# Mutating an antibody Fv against TetD

The starting design is an antibody Fv modelled against a largely helical surface of the TetD protein from transposon Tn10 of Enterobacteriaceae. Every structure and effect here comes from a model's prediction of the interface, not from measurement.

Target: MNVSIKNNSDINDLARWIDDHLEMELSVDIVAKKAGYSKWYLQRLYKYVIGIPLGRYIRDSRLTNAAEELRSTTESVTTIAFKYQFDSQQTFTRAFTRRFGISPVAYRKLAKEEVRWNG

Starting design, numbered sequentially along each chain: VH: EVQLVQSGAEVKKPGASVKVSCKASGYNFTYYRTHWVRQAPGQGLEWIGYILLPIRLRTYRRKFQGRVTMTADTSTSTVYMELSSLRSEDTAVYYCARFLTTPDGIIGLDYWGQGTLVTVSS VL: DVQVTQSPSSLSASVGDRVTITCRSSQSLLDSDGNNLLSWYLHKPGKAPQLLIYEASNRASGVPDRFSGSGSGTDFTLTISSLQPEDFATYYCQQLLSSSYTFGQGTKVEIK

Here is the predicted structure of the unmutated complex.
């Protein structure tokens, strides 16, 4: 696949934009429109430049931000799940646990203990 | 190509510490959990723990709590495992390994380092 | 912690033999999606371990067809349909359901 300097720059800019908008709806249609590419070409280009598929990048980035909120706030797991566009707390918990090897509740508890230790 | 290259063999005295390095290449190592596993002479594989940088997660097997520390250096794509208060029973080959998941499944430890022999003798 | 126990601890076999190794878990290894979170590894002295089977029955990339996995819940089997010279090694199961990621004690397959 031939990727121009402009294509590479566009995708890296898009990744930064996605990181700033993880609480919003980010369907492939919405993201493709933002990027100015067809859905099919965007998905191929994104995987080539970033190294992982667009949909996976969005989901995993949402889970990473959710982990930070579990660490830094007292918001309920349910509230955080819906904030990041998961259909339910159960769906969120399953995705989180698969990605990180630890449940959201257990992660919050561990992070809370870590803060006590390190201040 | 995915590759994990570990530091060389170490000889230590009881009570000392050892720090084993694991340099990742061919993938974004911060995206994956890196596990550590050891094998003492005549023994099976023993899971030690893992590190996952983006969420500052470190999980250790209970028997190693307080003696093991896992860290990483993103600039060199290197994970470290430090084991302190060494005893003769800590003599083992220590492995780092990548833990692979997919959205639809859990694969396991798909790529391993070559191993680092740590010998603890008085 | 979830314990996994392999049987036998060792066996002697000839090239061409069918070999069966079992792994029994103290708890069901089914996750909420119905996947059995059990992997099998091959380990030779002086080499890194090699992933053979994941989720009880799926061959990892590059693993020959003679290796197969089966079982569900608490009882799992690794089968080598026709043992080759390179298959003399120690085999480990590992449970991936709990955060302890426990290995079985190993099964050594020796040349007869």
């Amino acid at each position: 696949m031939n990727v121009s300097i402009k294509n590479n720059s566009d995708i890296n800019d898009l990744a930064r934009w996605i990181d700033d908008h993880l609480e919003m709806e980010l369907s492939v249609d919405i993201v493709a429109k933002k990027a100015g590419y067809s859905k099919w070409y965007l998905q191929r280009l994104y995987k080539y430049v970033i190294g992982i598929p667009l949909g996976r990048y969005i989901r995993d980035s949402r889970l990473t931000n959710a982990a930070e909120e579990l660490r830094s706030t007292t918001e309920s797991v349910t509230t955080i799940a819906f904030k990041y566009q998961f259909d339910s707390q159960q769906t969120f918990t399953r995705a989180f646990t698969r990605r990180f090897g630890i449940s959201p509740v257990a992660y919050r508890k561990l992070a809370k203990e870590e803060v006590r230790w390190n201040g | 190509e995915v590759q994990l290259v570990q530091s060389g063999a170490e000889v230590k005295k009881p009570g000392a510490s050892v720090k084993v390095s694991c340099k990742a290449s061919g993938y974004n190592f911060t995206y994956y959990r890196t596990h550590w596993v050891r094998q003492a002479p005549g023994q099976g594989l023993e899971w030690i723990g893992y590190i996952l940088l983006p969420i500052r997660l470190r999980t250790y097997r209970r028997k190693f709590q307080g003696r093991v520390t896992m860290t990483a250096d993103t600039s060199t794509s290197t994970v470290y495992m430090e084991l302190s208060s060494l005893r003769s029973e800590d003599t083992a080959v220590y492995y780092c390994a990548r833990f692979l998941t997919t959205p639809d499944g859990i694969i396991g430890l798909d790529y391993w380092g070559q191993g680092t022999l740590v010998t603890v003798s008085s | 912690d979830v314990q996994v126990t392999q049987s036998p601890s060792s066996l002697s076999a000839s090239v061409g033999d069918r070999v069966t190794i079992t792994c029994r878990s103290s708890q069901s290894l089914l996750d909420s999606d119905g996947n059995n979170l059990l992997s099998w590894y091959l380990h030779k002295p002086g080499k890194a371990p090699q992933l053979l089977i994941y989720e009880a029955s799926n061959r990892a990339s590059g693993v020959p067809d003679r290796f197969s996995g089966s079982g569900s819940g608490t009882d799992f089997t690794l089968t080598i349909s026709s043992l080759q010279p390179e298959d003399f090694a120690t085999y480990y199961c590992q449970q991936l359901l709990s955060s302890s990621y426990t290995f079985g004690q190993g099964t050594k397959v020796e040349i007869k």

In heavy-chain CDR-H2, Ile55 rests against target Ala67, Phe100 and Tyr107, while Arg56 pairs with target Glu68. Heavy-chain Tyr31 hydrogen-bonds to target Arg56, Asp60 and Arg99, and light-chain aspartates meet target Arg94 and Arg98. Each trial starts from the best design so far, and its mutations are kept only if it ranks better.

## 1. What do heavy-chain Tyr31Asn and Arg56Asn do alongside light-chain Asp33Ser?

The design ranks worse. The mutations remove an aromatic ring and the charges that paired with target Glu68, Arg94 and Arg98. The model cannot place the variant reliably, so blaming those losses is an inference.

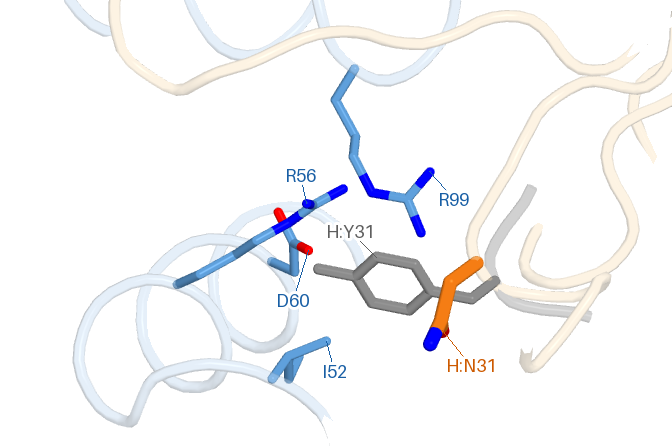
Heavy-chain Tyr31Asn is shown with the old side chain gray, the new one orange, and target Ile52, Arg56, Asp60 and Arg99 blue. Here and below, any dashes link polar atoms that lie close in one sampled model; the text counts only contacts that most of the models share.

## 2. How does heavy-chain Arg56Gln fare with light-chain Asp31Thr?

This pair ranks far worse. Neutral side chains replace those that formed salt bridges with target Glu68 and Arg98. Lost charge pairing may be responsible, but there is no dependable structure to check.

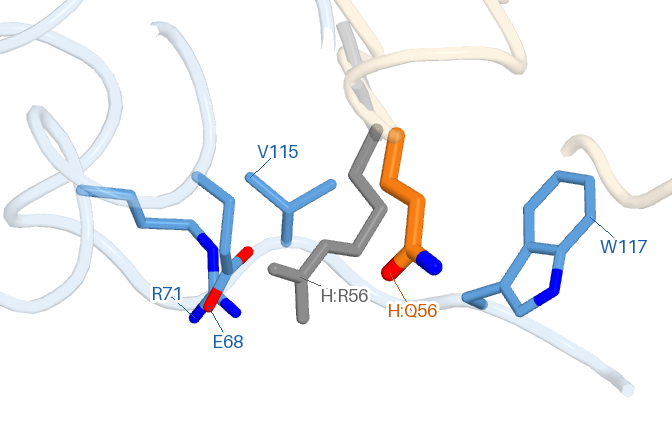
Heavy-chain Arg56Gln appears with target Glu68 and Arg71.

## 3. What follows from heavy-chain Arg33Met and Leu52Ile?

The design ranks better, and both mutations carry forward. Met33 gives up arginine's hydrogen bond to the target Arg98 backbone, and position 52 moves its packing from target Phe100 to Ile102. The Fv shifts, bringing heavy-chain Leu57 against target Leu110. Removing a positive charge near the target's arginines may help, though neither mutation is tested alone.

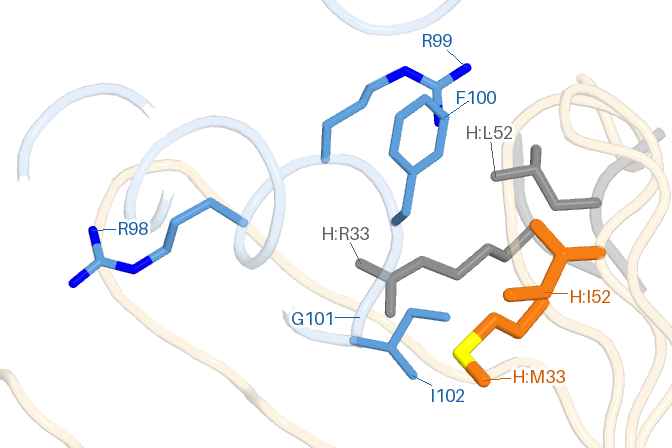
Heavy-chain Arg33Met and Leu52Ile are drawn with target Arg98, Phe100 and Ile102.

## 4. What is the effect of heavy-chain Arg56Asn with Asp104Arg?

The ranking is essentially unchanged, so neither is kept. Asn56 loses the salt bridge to target Glu68 but retains its backbone hydrogen bond to target Arg71, suggesting that the bridge is dispensable here. Position 104 only grazes target Arg98 with either charge.

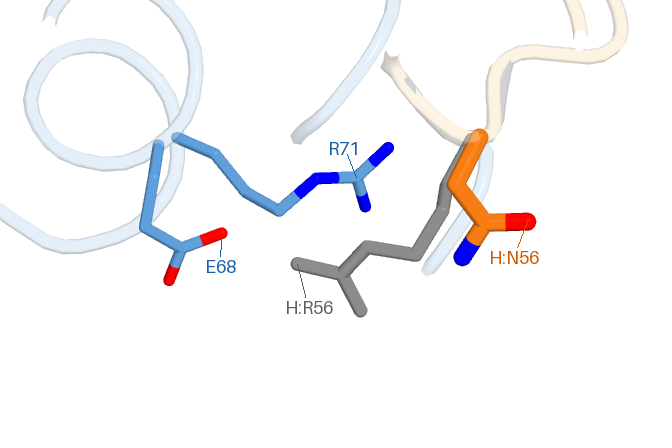
Heavy-chain Arg56Asn is shown with target Glu68 and Arg71.

## 5. How do heavy-chain Leu57Tyr and Asp104Trp perform?

By the model, this variant is far less likely to bind. Tyr57 keeps target Tyr107 but trades Leu110 for Ile102, while Trp104 merely brushes target Arg98. The Fv moves, and heavy-chain Tyr31 loses its hydrogen bonds to target Arg56 and Asp60. The added bulk may disturb the fit.

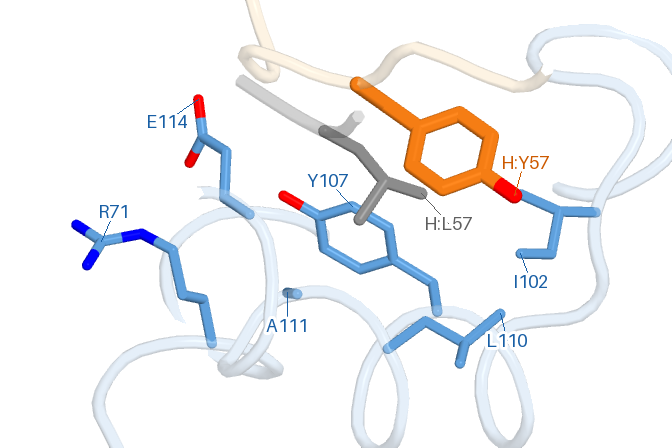
Heavy-chain Leu57Tyr appears with target Ile102, Tyr107 and Leu110.

## 6. What happens with heavy-chain Phe99Gly and Pro103Ala?

They rank far worse. In a shifted pose, position 103 exchanges its backbone hydrogen bond to target Arg98 for contacts with target Arg59 and Asp60. Phe99 hardly touched the target, so it may, like the rigid proline, serve to hold CDR-H3 in shape.

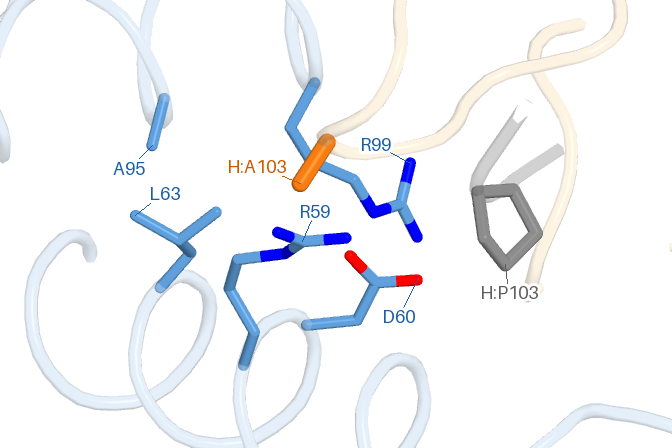
Heavy-chain Pro103Ala is drawn with target Arg59 and Asp60, the old binder overlaid on the new pose.

## 7. Where do heavy-chain Tyr31Arg, Leu57Val and Pro103Asp leave the design?

It ranks far worse, with no trustworthy pose. Arginine at 31 could repel target Arg99, valine may fall short of target Tyr107 and Leu110, and losing proline could loosen CDR-H3. These possibilities cannot be separated.

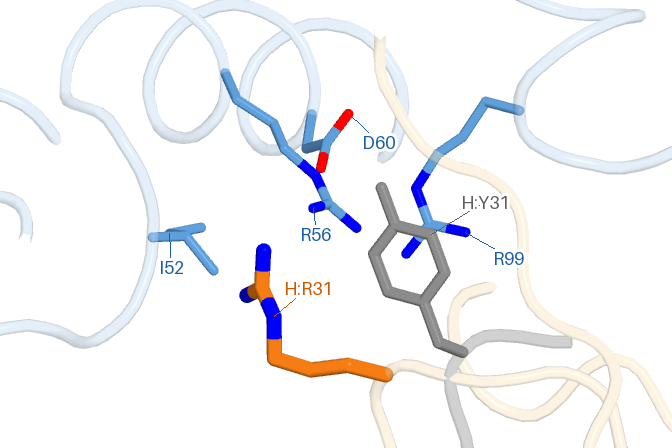
Heavy-chain Tyr31Arg appears with target Arg56, Asp60 and Arg99.

## 8. What comes of heavy-chain Leu57Met with light-chain Ser98Phe?

Binding becomes far less likely, by the model. Leu57 lay against target Tyr107 and Leu110, whereas Ser98 made no consistent contact. Flexible methionine may fit poorly or phenylalanine may crowd the interface, but the variant's placement is too uncertain to tell.

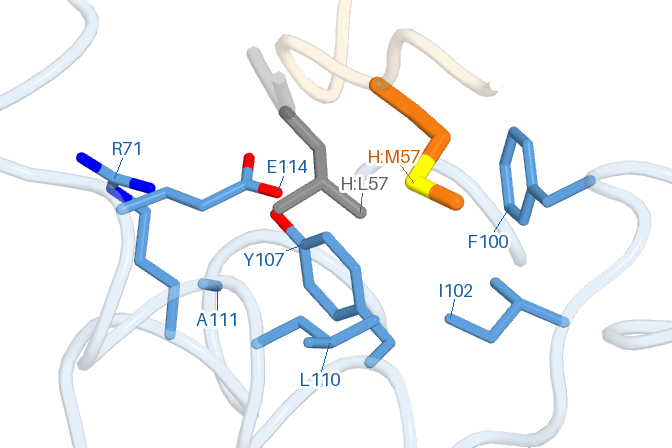
Heavy-chain Leu57Met is shown with target Tyr107 and Leu110.

## 9. How does the design respond to heavy-chain Ile55Trp and Thr59Tyr?

It ranks far worse, and the model settles on no reliable arrangement. Ile55 sat among target Ala67, Phe100 and Tyr107, where tryptophan is plausibly too large. Tyr59 also adds bulk where threonine only skimmed target Leu110.

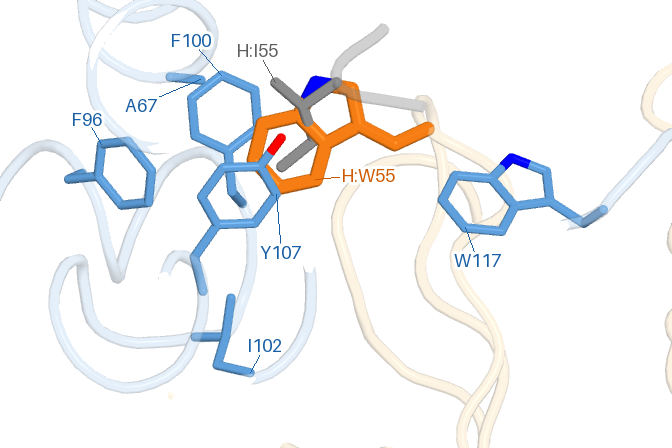
Heavy-chain Ile55Trp is drawn with target Ala67, Phe100 and Tyr107.

## 10. What do light-chain Asp33Ser and Asn35Asp change?

The variant ranks better and becomes the best design so far. Ser33 gives up salt bridges to target Arg94 and Arg98 but hydrogen-bonds to the former, while Asp35 takes over pairing with the latter. The negative charge thus moves along CDR-L1, perhaps to a better position.

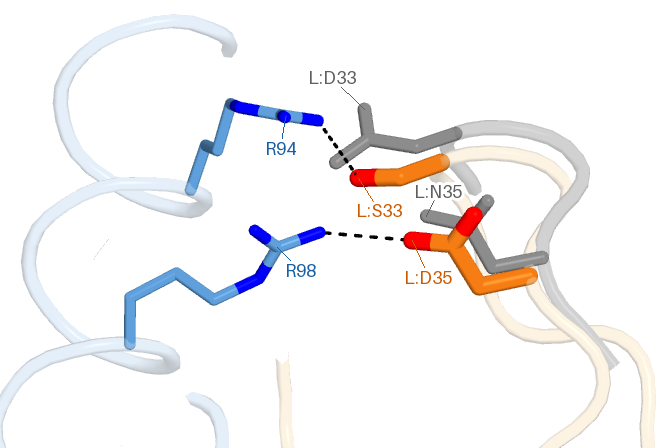
Light-chain Asp33Ser and Asn35Asp appear with target Arg94 and Arg98.

## 11. How does heavy-chain Tyr31Asp fare with Ile106Leu?

The combination ranks worse. Asp31 gains a salt bridge to target Arg99 but loses tyrosine's contacts with target Asp60. Leu106 leans on target Thr97, and heavy-chain Pro103 loses its backbone hydrogen bond to target Arg98. The losses may outweigh the new charge pair.

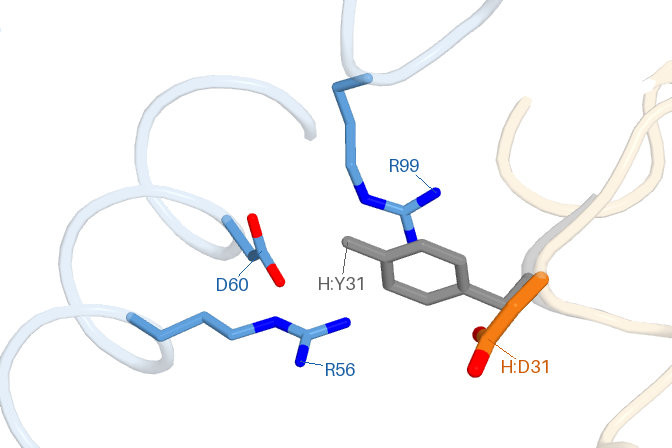
Heavy-chain Tyr31Asp is shown with target Asp60 and Arg99.

## 12. What follows from heavy-chain Tyr31Ile and light-chain Asp35Lys?

The model makes this design far less likely to bind and cannot position it with confidence. Lysine reverses the charge that paired with target Arg98, probably causing repulsion. Isoleucine also lacks tyrosine's hydroxyl for bonding to target Asp60.

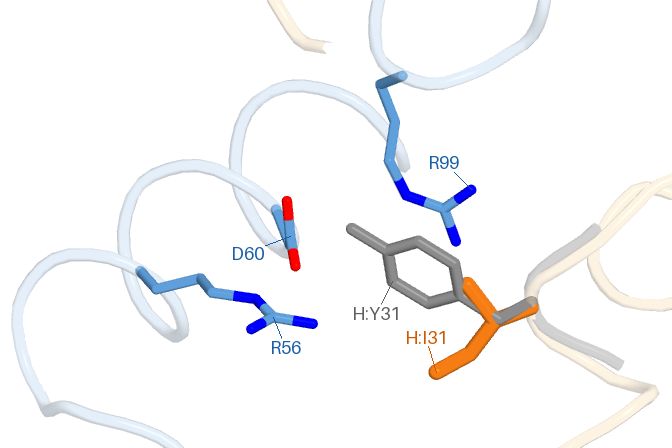
Heavy-chain Tyr31Ile, overlaid on the earlier design's pose, appears with target Asp60 and Arg99.

## 13. What happens with heavy-chain Tyr50Ser and Arg58Asn?

The result ranks far worse. Asn58 loses arginine's salt bridge and backbone hydrogen bond to target Glu114, a plausible cause. Tyr50 had only glancing target contact, although its ring may have supported the neighbouring loops.

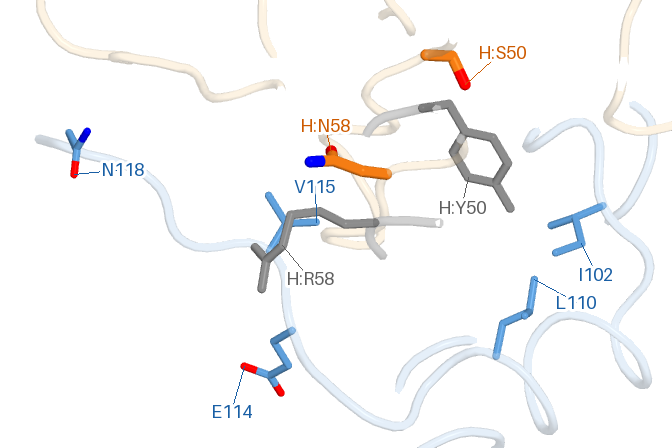
Heavy-chain Arg58Asn and Tyr50Ser are drawn with target Ile102, Leu110 and Glu114.

## 14. Where do heavy-chain Tyr31Asp, Met33Gln and Pro54Ile leave the design?

It is more likely to bind, by the model, and all three are kept. Asp31 forms a salt bridge with target Arg99, the Gln33 amide hydrogen-bonds to the target backbone at Phe100 and Gly101, and Ile54 lies against target Phe100. Tyr31Asp ranked worse with a different partner in trial 11, so its companions appear to matter.

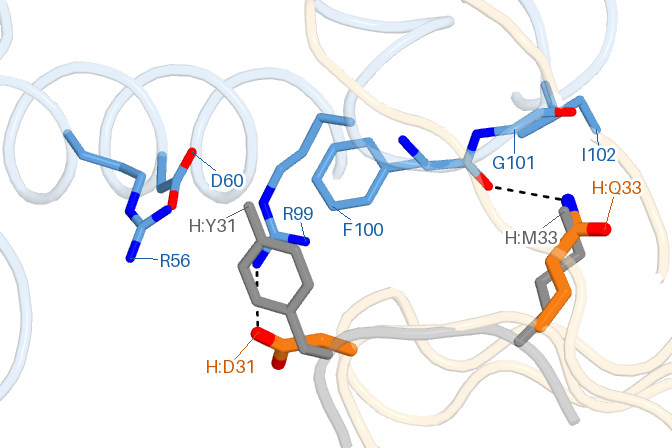
Heavy-chain Tyr31Asp and Met33Gln appear with target Arg99, Phe100 and Gly101.

## 15. How do heavy-chain Ile54Leu, Gly105Ser and Asp110Ala perform?

They rank about the same and are not retained. Leu54 keeps target Phe100 and also reaches Thr64, while positions 105 and 110 still make little or no contact. Light-chain Asp31 gains a salt bridge to target Arg98 as heavy-chain Pro103 loses its hydrogen bond there, so the effects may cancel.

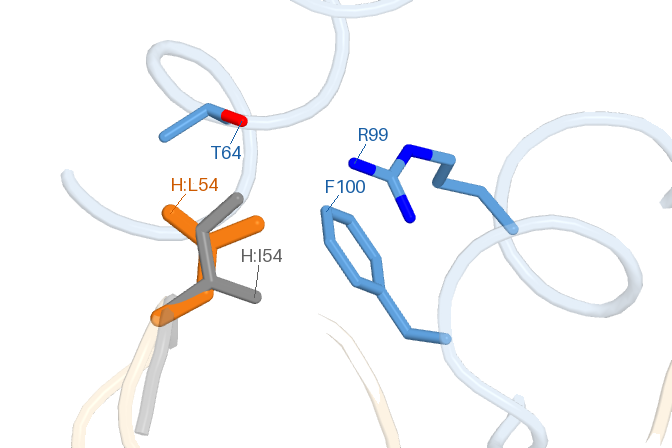
Heavy-chain Ile54Leu is shown with target Thr64 and Phe100.

## 16. What is the effect of heavy-chain Asp31Asn with Arg58Tyr?

This pair ranks worse. Asn31 still touches target Arg99, and Tyr58 keeps the packing and backbone hydrogen bond with target Glu114, but neither can form a salt bridge. Charge therefore seems to matter at one or both positions.

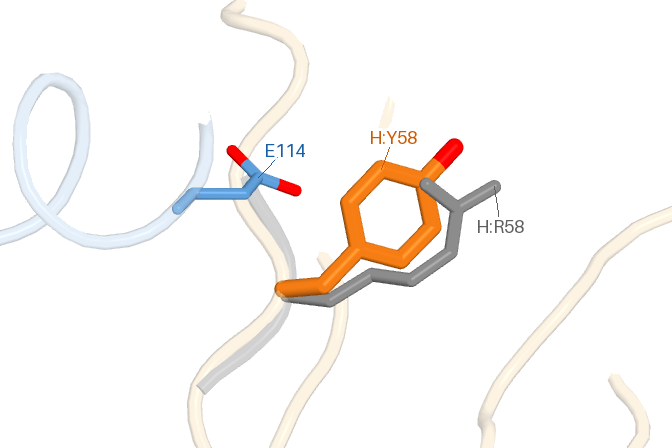
Heavy-chain Arg58Tyr is drawn with target Glu114.

## 17. What comes of heavy-chain Asp31Tyr and Ile52Leu?

The design ranks far worse. Restoring tyrosine removes the salt bridge to target Arg99, while Leu52 still meets target Phe100. Hydrogen bonds also disappear between heavy-chain Gln33 and target Gly101, and between heavy-chain Arg58 and target Glu114, suggesting that the disturbance spreads.

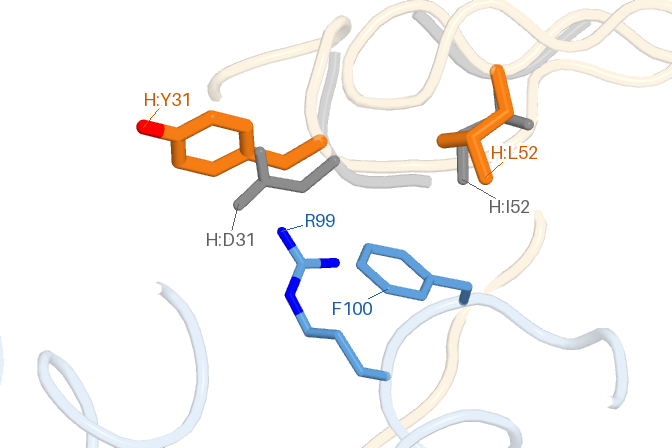
Heavy-chain Asp31Tyr and Ile52Leu appear with target Arg99 and Phe100.

## Which design ranks best overall?

The design from trial 14 does, ranking far better than the start with a confidently predicted interface. It carries heavy-chain Tyr31Asp, Arg33Gln, Leu52Ile and Pro54Ile, plus light-chain Asp33Ser and Asn35Asp.

Final design: VH: EVQLVQSGAEVKKPGASVKVSCKASGYNFTDYQTHWVRQAPGQGLEWIGYIILIIRLRTYRRKFQGRVTMTADTSTSTVYMELSSLRSEDTAVYYCARFLTTPDGIIGLDYWGQGTLVTVSS VL: DVQVTQSPSSLSASVGDRVTITCRSSQSLLDSSGDNLLSWYLHKPGKAPQLLIYEASNRASGVPDRFSGSGSGTDFTLTISSLQPEDFATYYCQQLLSSSYTFGQGTKVEIK

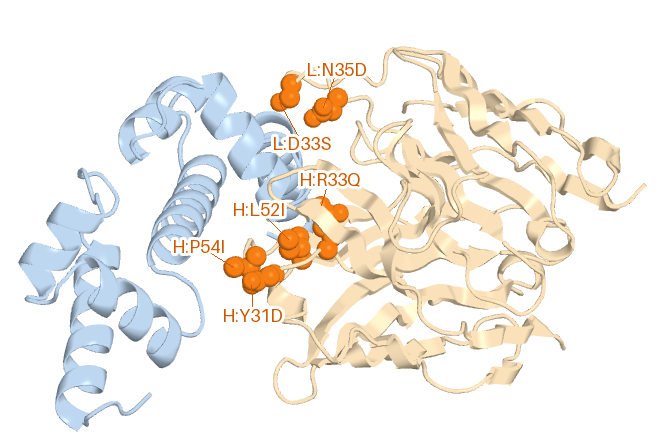
The final complex shows the target in pale blue and the binder in pale orange, with side chains that differ from the start as orange spheres.

## What does this target want from a binder?

The predictions favor complementary charges: heavy-chain Asp31 at target Arg99, light-chain Asp35 at target Arg98, and heavy-chain Arg58 at target Glu114. Heavy-chain Asp31 is favored in the company of Ile54 and Gln33, whose neutral amide bonds to the target backbone.

They also favor branched aliphatic side chains in CDR-H2, with heavy-chain Ile52, Ile54 and Ile55 around target Phe100, and heavy-chain Leu57 on target Tyr107 and Leu110. Heavy-chain position 54 appears to tolerate leucine, and position 56 asparagine.

The predictions disfavor large aromatics at heavy-chain 55 and 57, positive charge at heavy-chain 31 or light-chain 35, and small replacements for heavy-chain Tyr50, Phe99 and Pro103. Because every trial combines mutations, each preference for a single position remains an inference.